# Side-chain replacements in a minibinder against the Obg domain

The target is the Obg domain of GTPase Obg from Sulfurovum sp.

Target sequence: MFVDSVELLISSGKGGAGAISFWTEKFVIKGGPDGGDGGRGGSVFFKVDNNTDTLSGLRGRNHIKAENGRPGEGRKKYGRKGQDTTIIVPPGTTVVDMETGEELLDLVEEGQVVKFLEGGKGGLGNMHFKSSTNQRPTYAQPGLPGITKQVRLEMKLI

Starting binder: SEDPAAVLAEFSPETLAQMKSPAYLGNLDEDGLKGYMEELAESGRYSPEQLARIKRNATAMIEVLKREAAAQ

The two are predicted to dock like this:
Amino acid sequence: MFVDSVELLISSGKGGAGAISFWTEKFVIKGGPDGGDGGRGGSVFFKVDNNTDTLSGLRGRNHIKAENGRPGEGRKKYGRKGQDTTIIVPPGTTVVDMETGEELLDLVEEGQVVKFLEGGKGGLGNMHFKSSTNQRPTYAQPGLPGITKQVRLEMKLI
Amino acid sequence: SEDPAAVLAEFSPETLAQMKSPAYLGNLDEDGLKGYMEELAESGRYSPEQLARIKRNATAMIEVLKREAAAQ
């Protein structure tokens, strides 16, 4: 029995940092915080497609990574979300965690789309941190990292 | 002086949940702060004086959040 397989390093994107910014307007000496949140990192999906019959198209792709989210901006503008990445596999593909040996996914149905790694959450902008003792906070959150997994994709040819 | 718990209570529930999440607290070590400051510097939005102030304030807030989390 022949088993087609490929090993991949897969990463979702990191979230963007929240912005540290303050209103500026004519005749306003010290405006309040208006820094917007960072954008979420892109997620990684698997999609099952009957028109793909082997894993060979994935061989040589050492690292498949979704796009990072962008930093927040002033005027409460959110950073742009990172673009998602979709890995197309044939029906009957299993995803195995190489660190634990655990089978993570069993991808059997044509057209099935599964979120595998969620992108990192964006950081809160300084607009969220105003308090009675700090009316102009110079603090915002960093974005969260994405998730990285080393996996083996396996396809049993029956 | 300011009671950290009273200051944190002024934030919205959603803000507090994100500030205190294990994911954020676990990523706010020295390496995480360094990466954050590098990201801010690369953005081109902040002067060196602003970056220094942001670093001091981030360090202080992280210490407050970790202390409050340990007390729970």
């Amino acid at each position: 029995m022949f088993v087609d397989s490929v090993e991949l390093l897969i990463s979702s994107g990191k979230g963007g940092a929240g912005a540290i910014s303050f209103w500026t307007e004519k005749f306003v000496i010290k405006g309040g915080p208006d820094g917007g949140d960072g954008g979420r990192g892109g997620s990684v999906f698997f999609k099952v497609d009957n028109n793909t019959d082997t894993l060979s198209g994935l061989r040589g792709r050492n690292h498949i990574k979704a796009e990072n989210g962008r930093p927040g901006e002033g005027r409460k503008k959110y950073g742009r979300k990172g673009q998602d990445t979709t890995i197309i596999v044939p029906p009957g593909t299993t995803v195995v965690d190489m660190e634990t040996g655990e089978e993570l996914l069993d991808l059997v149905e044509e057209g099935q789309v599964v979120k595998f790694l969620e992108g990192g959450k964006g950081g809160l902008g300084n607009m969220h941190f105003k308090s009675s003792t700090n009316q102009r906070p110079t603090y915002a959150q960093p974005g969260l990292p994405g998730i990285t997994k080393q996996v083996r994709l396996e396809m049993k040819l029956i | 002086s300011e009671d950290p718990a009273a200051v944190l209570a002024e934030f919205s529930p959603e803000t507090l949940a994100q500030m205190k999440s294990p994911a954020y607290l676990g990523n706010l070590d020295e390496d995480g702060l360094k990466g954050y400051m590098e990201e801010l510097a690369e953005s081109g939005r902040y002067s060196p004086e602003q970056l220094a102030r942001i670093k001091r304030n981030a360090t202080a807030m992280i210490e407050v959040l970790k202390r409050e989390a340990a007390a729970q």

Nothing here is measured: all structures and binding outcomes are model predictions.

## Y24R, E39Q

Q: The parent sequence, meaning the best design so far, is the starting binder. Its Tyr24 hydrogen-bonds to the backbone of target Lys121 and Gly122, and its Glu39 forms a salt bridge with target Lys14. Does predicted binding go up, go down or stay flat after Y24R and E39Q?

A: Down, sharply. The variant has no reliable bound structure. Losing the salt bridge may contribute, but the replacements cannot be judged separately.

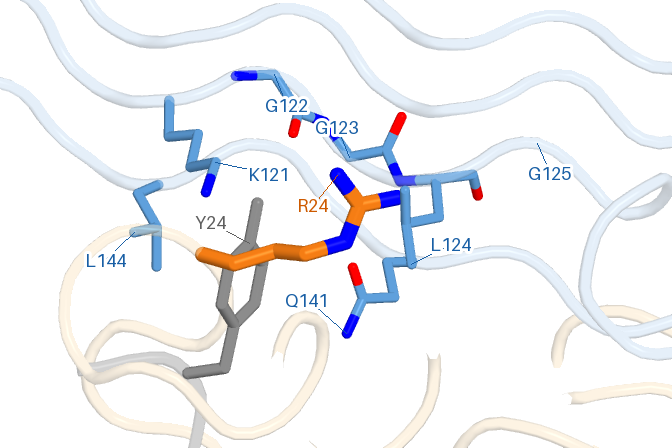
Y24R overlaid on the parent's pose near target Lys121, Gly122 and Gln141, with the old side chain gray, the new one orange and target residues blue. Only one of the repeated predictions is pictured each time, with dashes for its possible hydrogen bonds; a bond that most other predictions lack is treated as absent in the text.

## G32N, I54D

Q: Binder Gly32 has no lasting target contact, while Ile54 rests against target Ile20. Assume G32N and I54D are introduced. Is binding predicted to drop?

A: Yes, steeply, and the model cannot place the binder with confidence. Aspartate may be hard to accommodate in these particular surroundings.

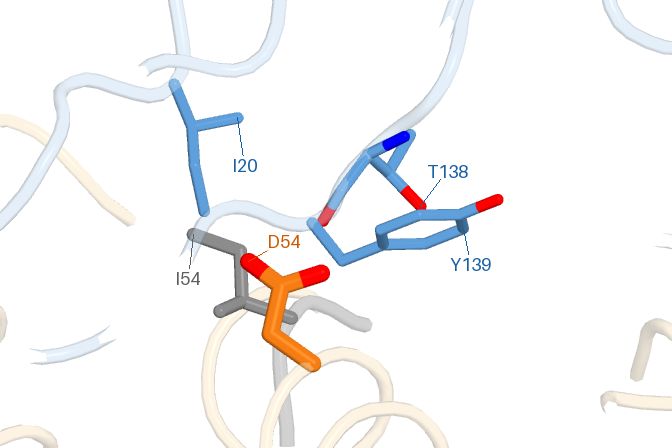
I54D with target Ile20, Thr138 and Tyr139.

## Y36L, I54D

Q: Binder Tyr36 lies against target Ala17, Gln141 and Pro142 and hydrogen-bonds to the Ala140 backbone. Binder Ile54 meets target Ile20. Are Y36L and I54D a predicted gain, loss or wash?

A: A large loss, with no dependable pose. Leucine lacks tyrosine's hydroxyl, and this variant may offer nothing in compensation.

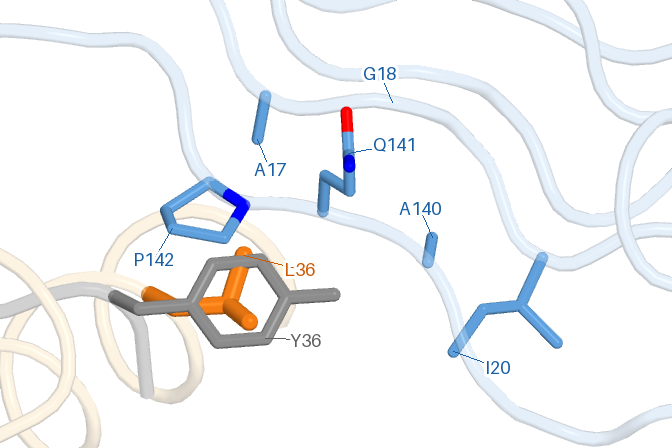
Y36L with target Ala17, Ala140 and Pro142.

## L28A, I54D

Q: Binder Leu28 touches target Pro142, and binder Ile54 touches target Ile20. True or false: L28A with I54D boosts predicted affinity.

A: False; it falls a long way, and the docking is uncertain. Both replacements remove hydrophobic surface, a plausible cost.

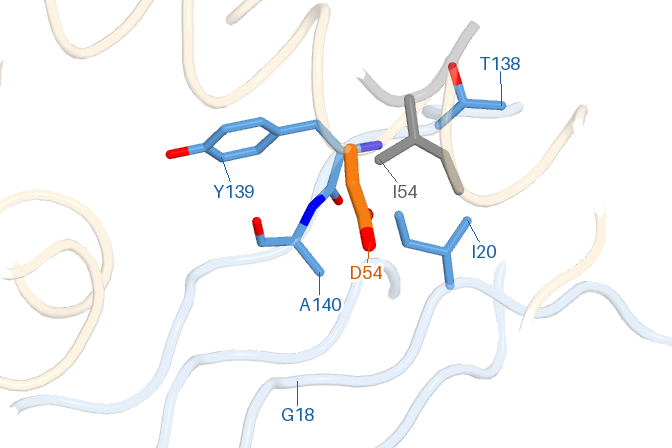
I54D overlaid on the parent's pose near target Ile20 and Thr138.

## E2R, Y36K, L40F, M61I

Q: Binder Glu2 contacts target Thr133, Tyr36 sits against target Ala17 and Pro142, Leu40 grazes target Ala17, and Met61 meets target Tyr139. Are E2R, Y36K, L40F and M61I predicted to be deleterious?

A: Yes, severely. No convincing complex emerges. Lysine at 36 may be repelled by target Lys14, though any of the replacements could contribute.

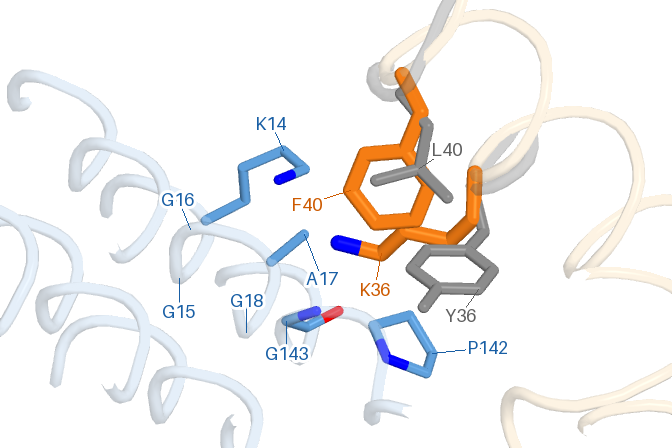
Y36K and L40F overlaid on the parent's pose near target Lys14, Ala17 and Pro142.

## Y36L, K66R

Q: Binder Tyr36 bonds to the backbone of target Ala140, while binder Lys66 makes no regular contact. Up, down or flat: where does modelled binding go after Y36L and K66R?

A: Far down, leaving the pose unresolved. Exchanging one positive side chain for another apparently does not offset tyrosine's lost contacts here.

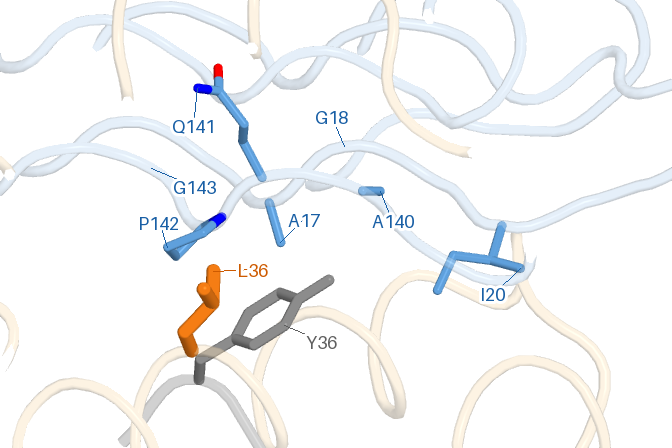
Y36L overlaid on the parent's pose near target Ala17, Ala140 and Gln141.

## M19P, Y46W, R53S, I54L

Q: Binder Met19 contacts target Phe129, Tyr46 and Ile54 contact target Ile20, and Arg53 contacts target Thr138. Suppose M19P, Y46W, R53S and I54L are made. Is binding predicted to drop?

A: Yes, greatly, with no trustworthy placement. Proline lacks a backbone NH and could distort helix 2, but its effect is not isolated.

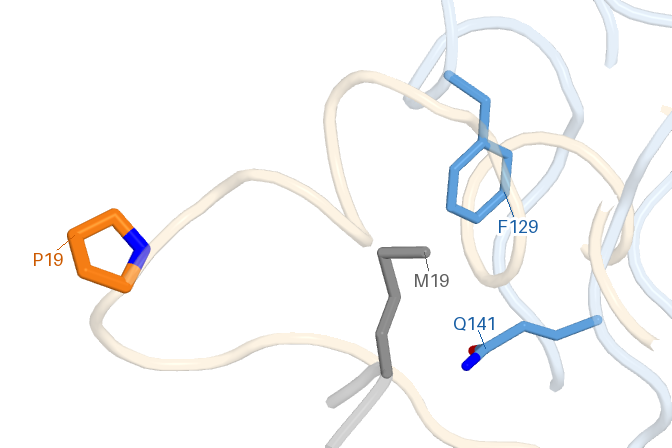
M19P overlaid on the parent's pose near target Phe129 and Gln141.

## G32N, Y36L

Q: In binder helix 4, Gly32 makes no steady contact, and Tyr36, a turn away, lies against target Gln141 and Pro142. Quick check on G32N with Y36L: predicted gain, loss or wash?

A: A heavy loss. The model settles on no clear pose, suggesting that asparagine alone cannot make up for the missing ring.

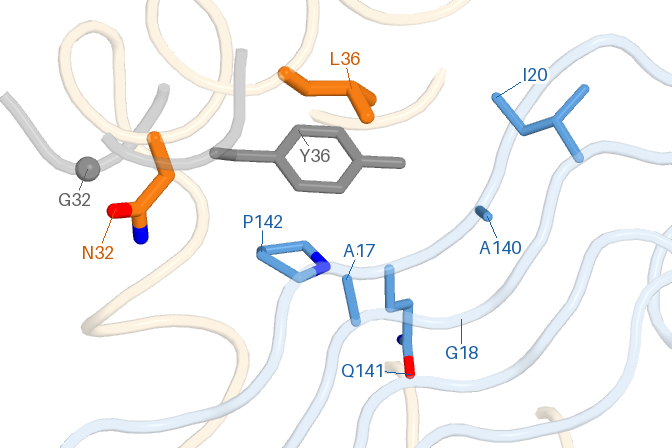
Y36L and G32N with target Ala17, Ala140 and Pro142.

## Y36E, E39L

Q: Binder Tyr36 and Glu39 both touch target Ala17, and Glu39 pairs with target Lys14. True or false: Y36E with E39L raises predicted affinity.

A: False; it plunges, and the bound arrangement is doubtful. The variant puts charge against largely nonpolar neighbors and removes it beside a lysine, probably a poor match.

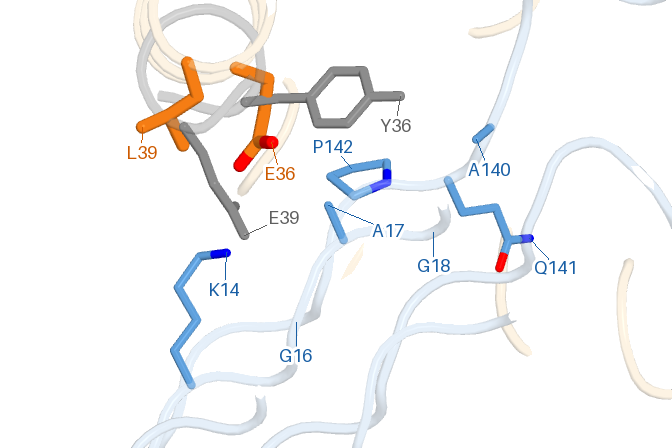
Y36E and E39L with target Lys14, Ala17 and Pro142.

## E2R, Y24R, E39A, Y46E

Q: Binder Glu2 touches target Thr133, Tyr24 touches target Gln141 and Leu144, Glu39 pairs with target Lys14, and Tyr46 bonds to the target Ile20 backbone. Are E2R, Y24R, E39A and Y46E expected to harm binding?

A: Yes, badly. Without a credible pose, no contact explains the result.

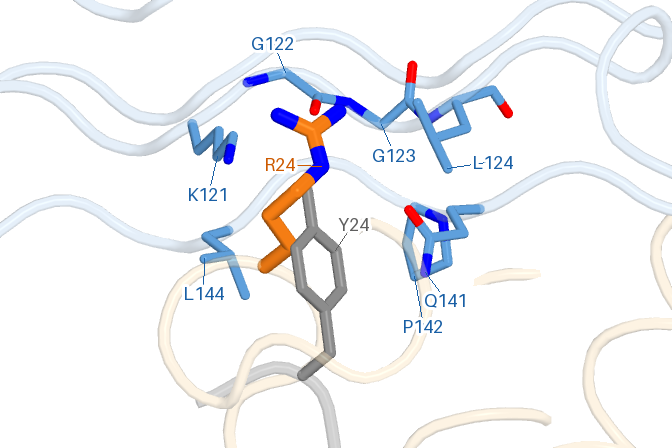
Y24R overlaid on the parent's pose near target Lys121, Gln141 and Leu144.

## Q18M, Y24R, E39L, N57M

Q: Binder Gln18, Tyr24, Glu39 and Asn57 make hydrogen bonds, to target Gln141, Gly122, Ala17 and Thr138 respectively, among others. Is predicted binding up, down or flat after Q18M, Y24R, E39L and N57M?

A: Down by a wide margin, with no secure docking. Methionine and leucine are poor hydrogen-bonding substitutes, so target polar groups may go unpartnered.

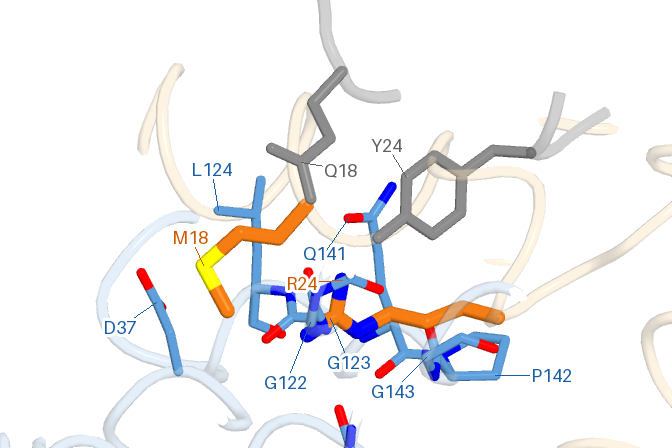
Q18M and Y24R overlaid on the parent's pose near target Lys121, Gly122 and Gln141.

## E10Y, F11L, R53K, L65Y

Q: Binder Glu10 hydrogen-bonds to target Ser132, Phe11 meets target Phe129, Arg53 meets target Thr138, and Leu65 brushes target Tyr139. Given E10Y, F11L, R53K and L65Y, is binding predicted to drop?

A: Yes, considerably, and the complex is poorly defined. Losing the serine-binding carboxylate or the aromatic pairing could be responsible.

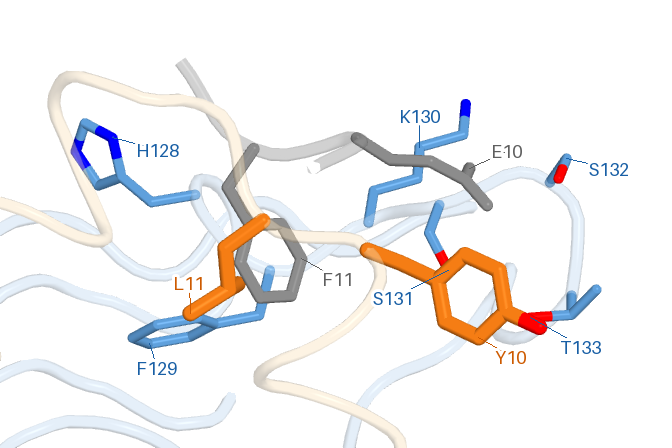
E10Y and F11L with target Phe129, Ser131 and Ser132.

## Y24E, N27Y, Y36L, R45L

Q: Binder Tyr24 and Tyr36 both contact target Gln141, Asn27 contacts target Pro145, and Arg45 skims target Glu73 and Gly74. Do Y24E, N27Y, Y36L and R45L give a predicted gain, loss or wash?

A: A major loss, without a reliable pose. Removing both rings from around target Gln141 may leave that loop too little support in this variant.

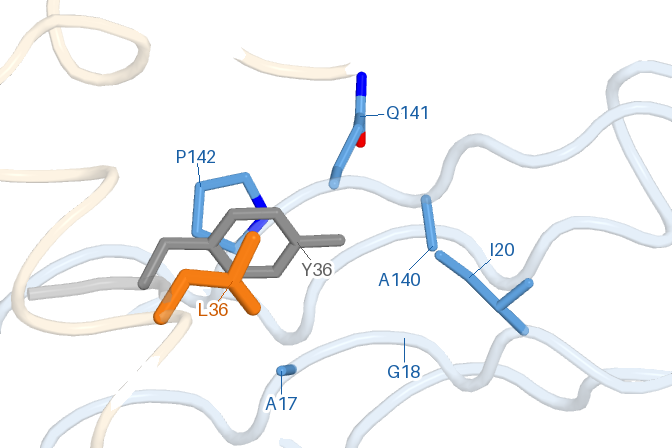
Y36L with target Ala140, Gln141 and Pro142.

## G32N, Y36L, I54D, K66R

Q: Binder Gly32 and Lys66 lack steady contacts, Tyr36 lies along target Ala140 to Pro142, and Ile54 meets target Ile20. True or false: G32N, Y36L, I54D and K66R together boost predicted affinity.

A: True, it rises, and this variant becomes the parent sequence. Binder Asp54 hydrogen-bonds to target Asn134 and to both the side chain and backbone of Thr138. Binder Asn32 and Leu36 only graze target Pro142 and Ala140 respectively, and Arg66 makes no lasting contact.

Elsewhere, binder Glu2 and Thr15 gain hydrogen bonds to target Thr133 and His128, while binder Gln18 loses its bond to target Lys121. Every pair tried from this set is predicted to bind much worse, so the replacements seem interdependent. Perhaps the changes in helix 4 let the binder shift until aspartate finds polar partners.

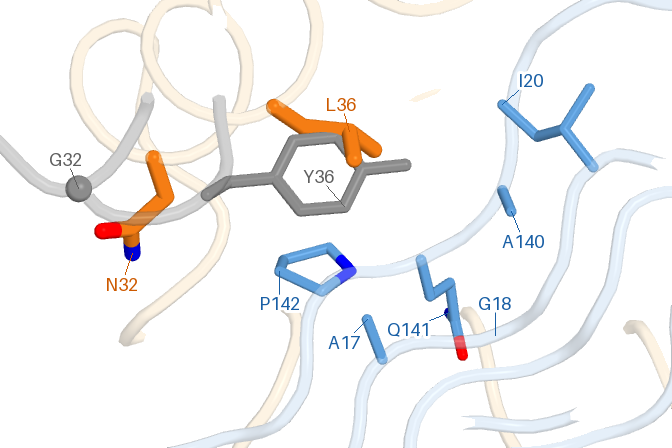
Y36L and G32N with target Ile20, Ala140 and Pro142.

## Y24R, N27S

Q: In the new parent sequence, binder Tyr24 contacts target Lys121, Gln141 and Leu144 and bonds to the backbone of Gly122, Gly123 and Pro142. Binder Asn27 brushes target Leu144. Are Y24R and N27S predicted to be deleterious?

A: No, they are predicted to help, and both carry forward. Binder Arg24 keeps the contacts with target Gln141 and Leu144 and the bond to Pro142, while Ser27 has no steady partner. Binder Leu28, Asp29 and Leu36 gain packing against target Leu144, Pro142 and Ile20 respectively, though Thr15 loses target His128.

The gain may come from helix 4 seating more closely. Y24R also appears in earlier variants that fare poorly, so its value probably depends on the accompanying sequence.

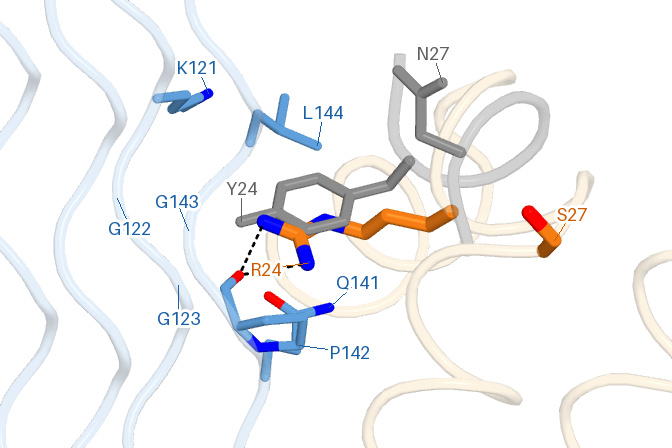
Y24R and N27S with target Gln141, Pro142 and Leu144.

## T15E, S21T, L36Y, Q50E

Q: Binder Thr15 contacts target Leu124 and Phe129, Ser21 grazes target Leu144, Leu36 contacts target Ile20 and Tyr139, and Gln50 bonds to the target Arg136 backbone. Up, down or flat: predicted binding after T15E, S21T, L36Y and Q50E?

A: Far down, with no believable pose, so the parent sequence stays. Tyrosine may no longer fit at 36, or glutamate may be ill suited to the nonpolar patch at 15 or the backbone bond at 50.

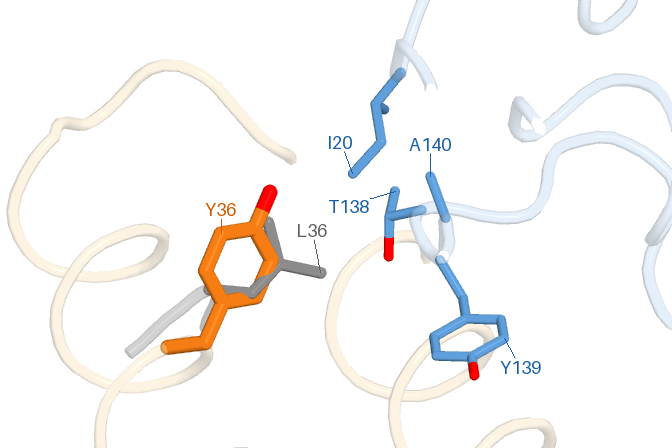
L36Y overlaid on the parent's pose near target Ile20, Thr138 and Tyr139.

## What this target wants from a binder

The best design carries Y24R, N27S, G32N, Y36L, I54D and K66R. It has a confidently modelled interface and is predicted to bind far better than the start.

Final binder: SEDPAAVLAEFSPETLAQMKSPARLGSLDEDNLKGLMEELAESGRYSPEQLARDKRNATAMIEVLRREAAAQ

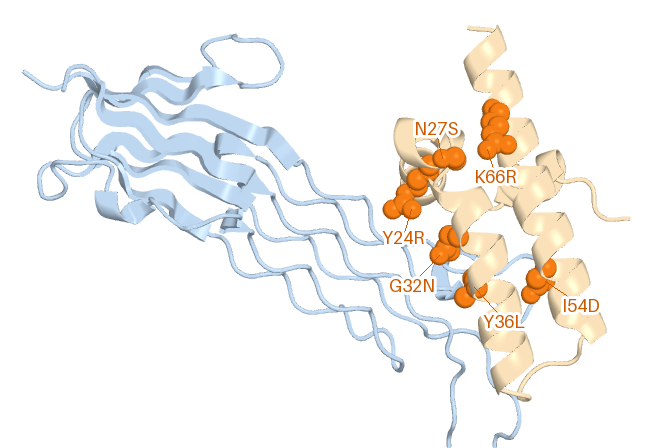
The whole final complex, with the target pale blue, the binder pale orange and side chains that differ from the start as orange spheres.

The predictions favor nonpolar side chains against the target's hydrophobic residues. Binder Phe11, Thr15 and Met19 gather around target Phe129, Leu28 covers target Pro142 and Leu144, and Leu33, Leu36 and Leu40 line target Ile20, Thr138 and Tyr139. Binder Tyr46 adds a ring against target Phe22.

They also favor polar side chains that can reach the target's loops. Binder Glu10 bonds to target Ser132, Gln18 to target Gly122 and Gln141, Arg24 to the target Pro142 backbone, and Asp29 to target Tyr139. In helix 5, binder Gln50 and Arg53 bond to the backbone of target Arg136 and Thr133, and Asp54 to target Asn134 and Thr138.

The predictions argue against adopting only a pair from G32N, Y36L, I54D and K66R. More tentatively, since no replacement is tested alone, they disfavor charge at 36, proline in helix 2, and trading hydrogen-bonding residues at 10 or 18 for more hydrophobic ones.